# Redesigning an antibody against recombination endonuclease VII

Target, archaeal recombination endonuclease VII (possibly a single domain): MVTRRKYNKEASQKYYQEHKEERKDYSRKWRKEYNKKYPEKQKQSSKNYRKNNKEKIRDHLLKRRFGITLEEYNQILENQNYCCKICERHESKFKISLAVDHDHETGKIRGLLCSKCNTTLGWYEIYKNRFDKHIKRE

Starting antibody Fv (heavy chain H: and light chain L:, each numbered sequentially; unprefixed residues are the target's): VH: DVQLQESGPSLVKPSQTLSLTCSVTGDSVNAVRQSWIRKFPGNRLEYMGYVLNVGIIRYNPSLKSRISITRDTSKNQYYLDLNSVTTEDTATYYCANNQDDYWGQGTLVTVSA VL: DIVLTQSPATLSVTPGNSVSLSCRASQSISDYLHWYQQKSHESPRLLIKYASESMSGIPSRFSGSGSGTDFTLSINSVETEDFGMYFCQQNKKSVRTFGGGTKLEIK

Structure prediction before any mutation:
Amino acid sequence: MVTRRKYNKEASQKYYQEHKEERKDYSRKWRKEYNKKYPEKQKQSSKNYRKNNKEKIRDHLLKRRFGITLEEYNQILENQNYCCKICERHESKFKISLAVDHDHETGKIRGLLCSKCNTTLGWYEIYKNRFDKHIKRE
Amino acid sequence: DVQLQESGPSLVKPSQTLSLTCSVTGDSVNAVRQSWIRKFPGNRLEYMGYVLNVGIIRYNPSLKSRISITRDTSKNQYYLDLNSVTTEDTATYYCANNQDDYWGQGTLVTVSA
Amino acid sequence: DIVLTQSPATLSVTPGNSVSLSCRASQSISDYLHWYQQKSHESPRLLIKYASESMSGIPSRFSGSGSGTDFTLSINSVETEDFGMYFCQQNKKSVRTFGGGTKLEIK
């Protein structure tokens, strides 16, 4: 039950501490010269890091809120031809990703919607009877 | 609450197809993900595959040539077919909703000549 | 493929004592690790999701910790009803995998 990591960590930490300053100094000098020579690669590396972190955060939210992965979200999107399920406009027409629409009582996913359709559907679900009465008046 | 119940034969001969049904009832009948999991003798669990309510299906790569998961949404039933079984497929088979921790009782299927 | 290694395989304990169960992943799975309990003649029951989040109705003596590759399920003051199998499950990949399990039994 005692973890092997605790005991292995002590040996590794001693080695790490004994060589730490040499590695730090060499790494700082190399990184400084590399960044000076290749500013566009530094910029690209920072962009890659932010993209990967955003995808991890999004995957985590999708799993927790909707029980699907980012990969599954992307498959649903592909199955909808990259369009909002209601208005059928392509995702490129919108500034933000299509929202996951689900049945609040069952958790079933109904599809991916643009912000406008998602909001409009929410209003319709709340006021359906009132809208129906209004339309049927003479 | 949700109830899941597995049904099907308890004995299947080698080389045949194992066919099981999962019936889902209750207030939250249709979860996002319906899964099949089996437990071998010796207590090893294997995630066999799943279907999302929107129709996306994925299989464990070790089974993909033999497994088929289908559903009938009008009956709230999910089906497992495992082709060309051997004695190594002897296990307790569960259907589950892995989001809400709802599992069926499990059904023991023995593959024997 | 992500392999989960649980240790020990069997853990004998006298009720009232505390125990820790280990699950190690072959690669980093962040916090995508769930713990299940399966008592004799019952279906598995989810205890802890995302490494440390207790499910509703789980006794407070159960707690989870860890991130990356090393995860622990702790049971403070084991009770007789706690004996059975414990499995970890990774949820980083769509087709999930389970650890080999730890059997918790009376000493």

All structures and binding effects here were computed, and only experiments could confirm them.

## 1. H:Asn30→Gln + H:Tyr50→Arg + H:Asn53→Ser

H:Asn30 grazed target residues 106–108, and H:Tyr50 lay against Glu72 and hydrogen-bonded to it. H:Asn53 rested on Lys108 and Ile109, bonding to the latter's backbone.

These swaps presumably made the binder far inferior to its parent, the starting design. No reliable binding arrangement emerged. Serine may have been too short to replace the asparagine, but no swap could be blamed individually.

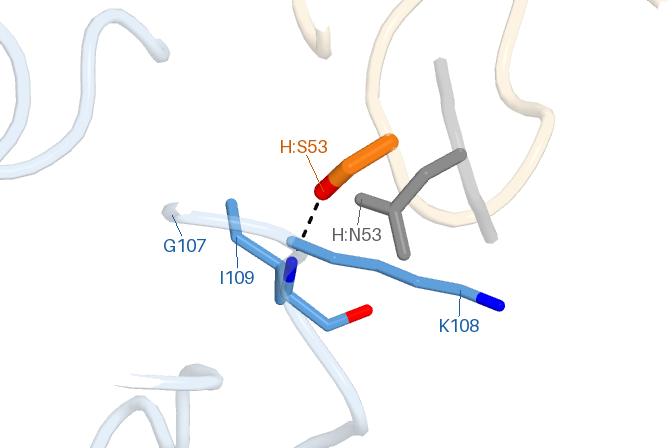
H:Asn53→Ser near target Gly107, Lys108 and Ile109, with the old side chain gray, the new one orange and target residues blue. Here and below, any dashes link polar atoms that lie close in one sampled model; some don't hold up in repeat predictions, and the text doesn't count them.

## 2. H:Tyr50→Arg + L:Tyr32→Lys + L:Tyr50→Arg

H:Tyr50 held Glu72. L:Tyr32 hydrogen-bonded to Asp59 and lay against His60 and Lys63, while L:Tyr50 leaned on Arg64.

Here the swaps sharply lowered predicted binding, and the antibody's position became uncertain. Removing three rings and putting positive charges near Lys63 and Arg64 plausibly cost packing and added repulsion.

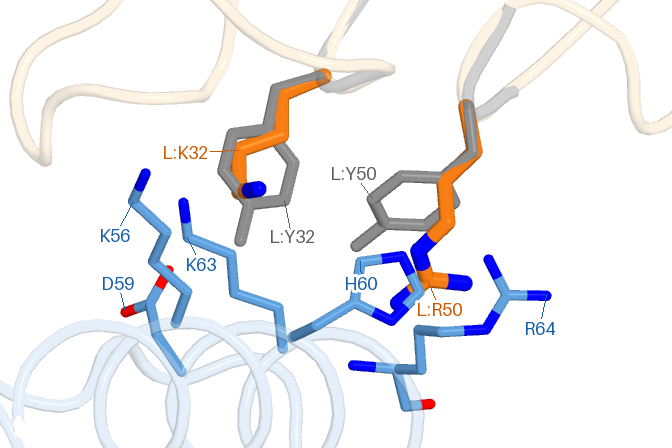
L:Tyr32→Lys and L:Tyr50→Arg, overlaid on the parent's pose, near target Asp59, His60, Lys63 and Arg64.

## 3. H:Val32→Ile + H:Arg33→Lys + H:Tyr50→Arg

H:Val32 touched Ile109. H:Arg33 bonded to the Gly67 backbone and formed a salt bridge with Glu72, the partner of H:Tyr50.

Predicted affinity fell steeply, again without a trustworthy complex. Lysine keeps arginine's charge but lacks its branched head, so it may not have reached both partners. H:Tyr50→Arg, common to all three variants so far, was also suspect, despite offering a charge opposite to Glu72.

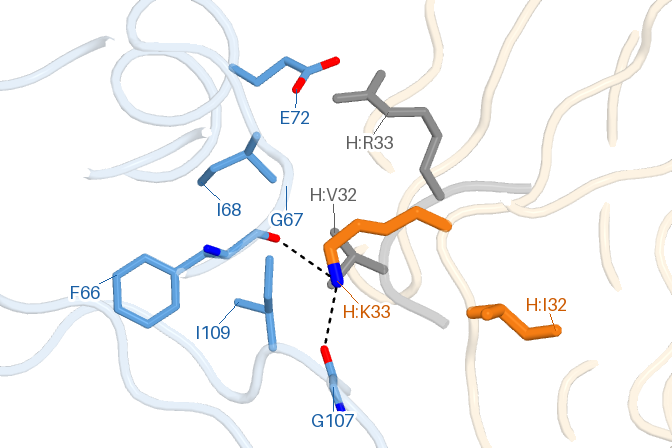
H:Arg33→Lys and H:Val32→Ile near target Gly67, Glu72 and Ile109.

## 4. H:Val32→Tyr + H:Asn53→Met + L:Tyr50→Gln

H:Val32 and H:Asn53 both met Ile109, and L:Tyr50 rested on Arg64.

Carrying these swaps, the binder was predicted to bind much worse than the parent and could not be placed reliably. Tyrosine may have crowded the loop around Ile109, and methionine could not reproduce asparagine's side-chain hydrogen bonding.

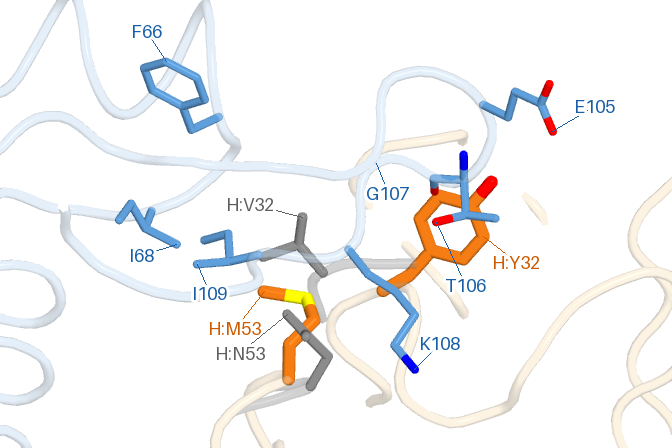
H:Asn53→Met and H:Val32→Tyr, overlaid on the parent's pose, near target Gly107, Lys108 and Ile109.

## 5. H:Asn30→Tyr + H:Asn53→Leu + H:Arg58→Tyr

The asparagines lay along the target's 106–109 loop, and H:Arg58 formed a salt bridge with Glu71.

In modelled binding, this variant was far inferior to the parent, with no dependable structure. Leucine resembles asparagine in size but has no polar tip. Three replacements of H:Asn53 had now accompanied large losses, suggesting that its amide mattered, though none was tested alone.

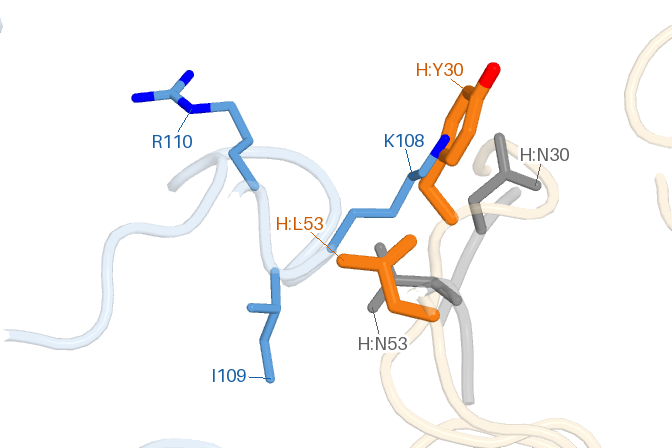
H:Asn30→Tyr and H:Asn53→Leu, overlaid on the parent's pose, near target Lys108, Ile109 and Arg110.

## 6. H:Arg58→Asn

H:Arg58 paired with Glu71 at the edge of CDR-H2.

Here the swap raised predicted binding, and the variant became the parent. H:Asn58 hydrogen-bonded to Gln75, L:Ser94 gained bonds to Thr69 and Glu71, and L:Tyr50 gained one to the Lys63 backbone. L:Asp31 lost its bond to His60.

The shorter side chain may have let CDR-L3 settle closer. Exposed salt bridges compete with water, so trading one for several well-placed hydrogen bonds can pay.

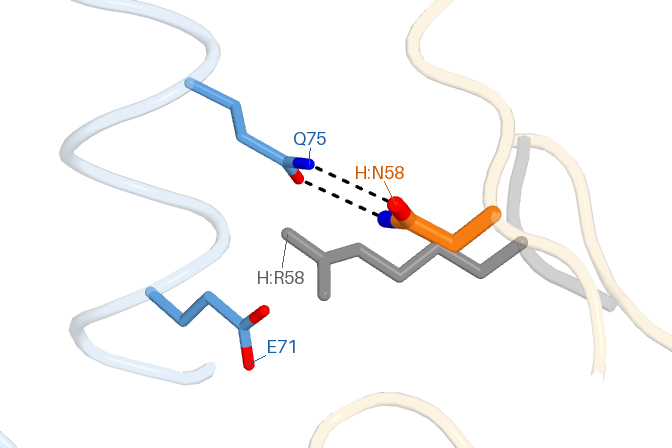
H:Arg58→Asn near target Glu71 and Gln75.

## 7. H:Ile56→Val + L:Asp31→Glu + L:Arg96→Ala

H:Ile56 sat on Gln75 and Ile76, and L:Asp31 now paired with Arg64. L:Arg96 had no consistent target contact.

Predicted affinity stayed about level, so the parent was kept. Valine and glutamate preserved their predecessors' contacts, and alanine made none. L:Tyr32 switched its hydrogen bond from Asp59 to His60, and L:Ser94 stopped pressing on Glu72. Keeping the same chemistry at both contact positions probably explained the tie.

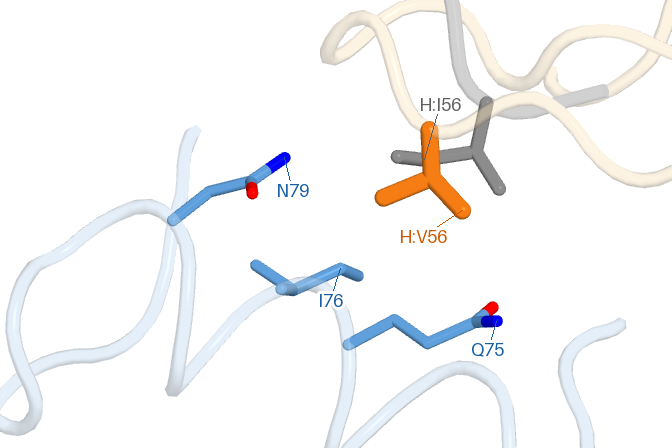
H:Ile56→Val near target Gln75, Ile76 and Asn79.

## 8. H:Arg33→Gln + H:Tyr50→Val + L:Ser94→Arg

All three original residues contacted Glu72. H:Arg33 also bonded to Gly67, and L:Ser94 to Thr69 and Glu71.

With these swaps, the binder was expected to bind far worse than the parent, and its placement was unresolved. Glu72 would have lost its salt-bridge partner and a hydrogen-bonding ring at once. The new arginine may have been too bulky for serine's place to compensate.

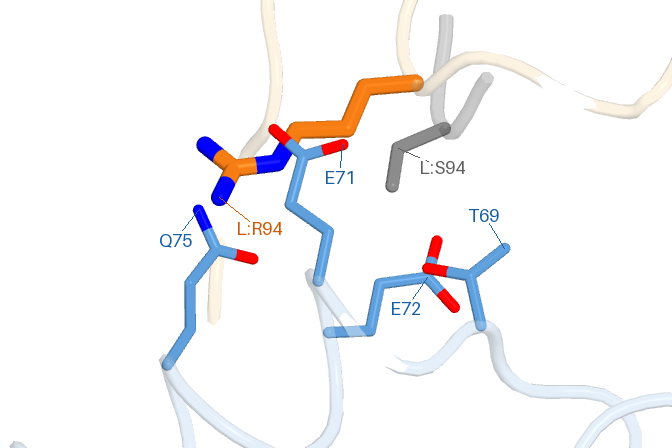
L:Ser94→Arg, overlaid on the parent's pose, near target Thr69, Glu71, Glu72 and Gln75.

## 9. H:Val32→Asn + L:Asp31→Glu + L:Lys92→Asp

H:Val32 touched Ile109, L:Asp31 paired with Arg64, and the backbone of L:Lys92 bonded to Lys63.

The swaps presumably made the binder superior to the parent, and all three were carried forward. H:Asn32 lay against Lys108 and Ile109 and bonded to the backbones of Gly107 and Ile109. L:Glu31 kept its salt bridge. L:Asp92 retained the backbone bond and added a salt bridge with Lys63, although it sat near the like-charged Asp59.

Elsewhere, H:Asn30 gained a backbone bond to Thr106, L:Tyr32 switched from Asp59 to His60, and L:Asn91 lost its bond to Lys63. Satisfying the loop's exposed backbone and complementing Lys63's charge were both plausible, inseparable sources of the gain.

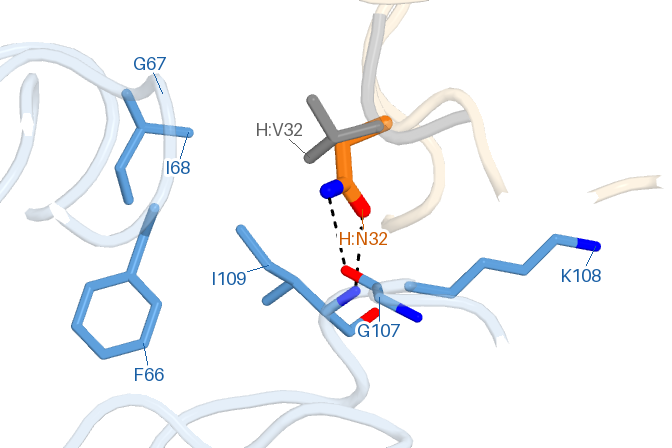
H:Val32→Asn near target Gly107, Lys108 and Ile109.

## 10. H:Asn58→Thr + L:Tyr50→Trp + L:Lys93→Tyr

H:Asn58 bonded to Gln75. L:Tyr50 leaned on Arg64 and bonded to the Lys63 backbone, while L:Lys93 only brushed Thr69.

Here the swaps greatly lowered predicted binding. Neither H:Thr58 nor L:Tyr93 held a lasting contact. Tryptophan still lay on Arg64 but, lacking tyrosine's hydroxyl, did not keep the backbone bond. The lost hydrogen bonds probably contributed, and the larger ring evidently could not make up the deficit.

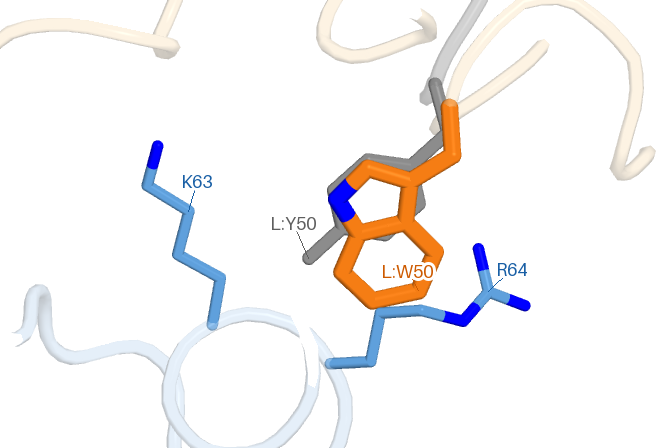
L:Tyr50→Trp near target Lys63 and Arg64.

## 11. H:Ile56→Val

In this parent, H:Ile56 touched Gln75, Ile76 and Asn79.

Predicted affinity was essentially unchanged, and the swap was not adopted. Valine, one carbon smaller, kept Gln75 and Ile76 but no longer reached Asn79, so that contact apparently added little.

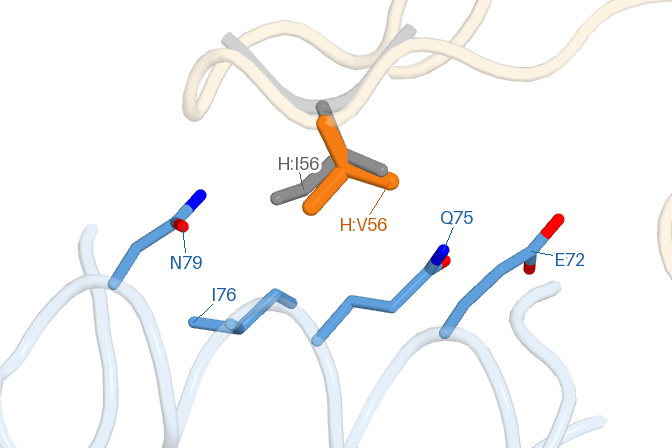
H:Ile56→Val near target Glu72, Gln75, Ile76 and Asn79.

## 12. H:Tyr50→Ile + L:Tyr32→Asp + L:Asp92→Asn

H:Tyr50 held Glu72, L:Tyr32 bonded to His60 and lay on Lys63, and L:Asp92 paired with Lys63.

Carrying these swaps, the binder was predicted to bind worse than the parent. H:Ile50 only skimmed Glu72, and L:Asn92 only skimmed Lys63. L:Asp32 took over the Lys63 salt bridge, along with the unfavorable proximity to Asp59.

H:Leu52 gained contact with Ile68 and L:Asn91 with Lys63, but the L:Glu31 salt bridge and H:Asn30 backbone bond disappeared. Relocating a charge probably could not repay the loss of two rings.

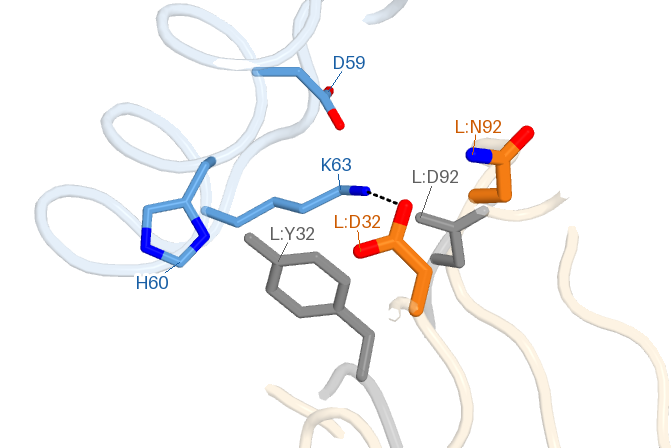
L:Tyr32→Asp and L:Asp92→Asn near target Asp59, His60 and Lys63.

## 13. H:Ile56→Val + H:Asp100→Leu + L:Tyr32→Phe

H:Ile56 sat on Gln75, Ile76 and Asn79. H:Asp100 had no persistent target contact, and L:Tyr32 engaged His60 and Lys63.

In modelled binding, this variant was superior to the parent and replaced it. L:Phe32 lay against His60, Lys63 and Arg64, while L:Glu31 picked up a hydrogen bond to His60. H:Val56 kept Gln75 and Ile76, and H:Leu100 stayed out of contact. H:Gln99 let go of Gly67, and H:Asn30 lost its backbone bond.

Since H:Ile56→Val alone had been neutral, the gain likely involved the other swaps. Broader ring packing was one explanation, but an indirect effect of H:Leu100 remained possible.

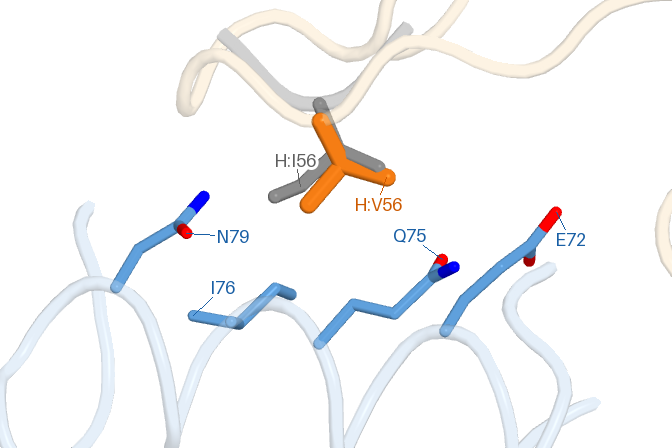
H:Ile56→Val near target Glu72, Gln75, Ile76 and Asn79.

## 14. L:Lys93→Arg

L:Lys93 made only glancing contact with Thr69.

Here the swap kept predicted binding steady, and the parent stayed. Arginine touched Thr69 just as lightly, as might be expected when one long positive side chain replaces another at the periphery.

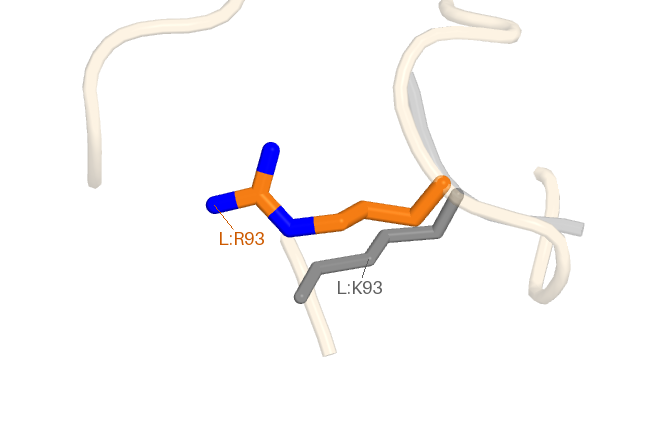
L:Lys93→Arg, with no target residue near enough to be drawn.

## 15. H:Leu52→Asp

H:Leu52 rested against Glu72.

Predicted affinity dropped sharply, and the swap was discarded. Aspartate made no stable contact. H:Asn30 left Thr106, H:Asn32 lost its bond to Gly107 and H:Asn58 its bond to Gln75, while H:Val54 gained a backbone bond to Asn79. Replacing a nonpolar contact with a negative charge beside Glu72 probably repelled the target and unsettled neighboring contacts.

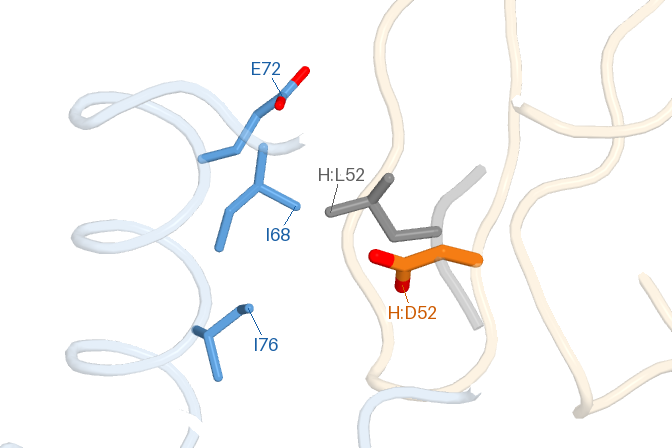
H:Leu52→Asp near target Ile68, Glu72 and Ile76.

## The resulting design

Variant 13 was the best overall, with a confidently modelled interface and far better predicted binding than the start. It carried H:Val32→Asn + H:Ile56→Val + H:Arg58→Asn + H:Asp100→Leu + L:Asp31→Glu + L:Tyr32→Phe + L:Lys92→Asp.

Final sequence: VH: DVQLQESGPSLVKPSQTLSLTCSVTGDSVNANRQSWIRKFPGNRLEYMGYVLNVGVINYNPSLKSRISITRDTSKNQYYLDLNSVTTEDTATYYCANNQLDYWGQGTLVTVSA VL: DIVLTQSPATLSVTPGNSVSLSCRASQSISEFLHWYQQKSHESPRLLIKYASESMSGIPSRFSGSGSGTDFTLSINSVETEDFGMYFCQQNDKSVRTFGGGTKLEIK

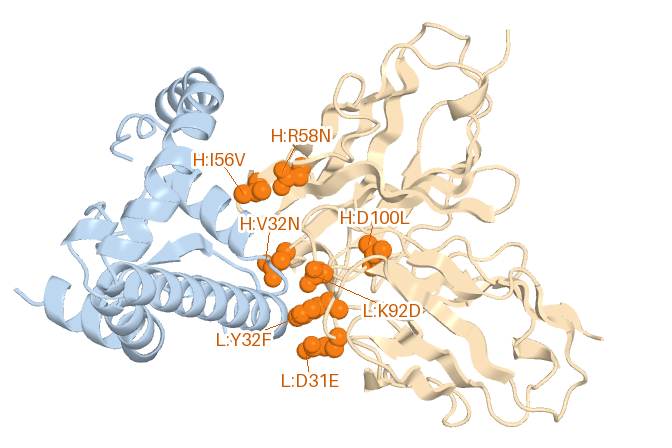
The whole final complex, with the target pale blue, the binder pale orange and side chains differing from the start as orange spheres.

## What the predictions favor

Around target Glu72, the predictions favored a positive H:Arg33, a hydrogen-bonding ring at H:Tyr50 and a nonpolar H:Leu52. Nearby, small polar residues suited Thr69, Glu71 and Gln75 (L:Ser94 and H:Asn58), while branched nonpolar residues at H:54 and H:56 covered Ile76.

Along the target's 107–109 loop, they favored compact amides that bond to backbone, at H:32 and H:53. Against His60, Lys63 and Arg64, they favored rings at L:32 and L:50, flanked by acids at L:31, L:53 and L:92.

The clearest thing to avoid was an acid at H:52. Replacing H:Arg33, H:Tyr50, H:Asn53 or L:Tyr50, or putting a charge at L:32, also always accompanied weaker predicted binding, although those swaps were only tested in combinations.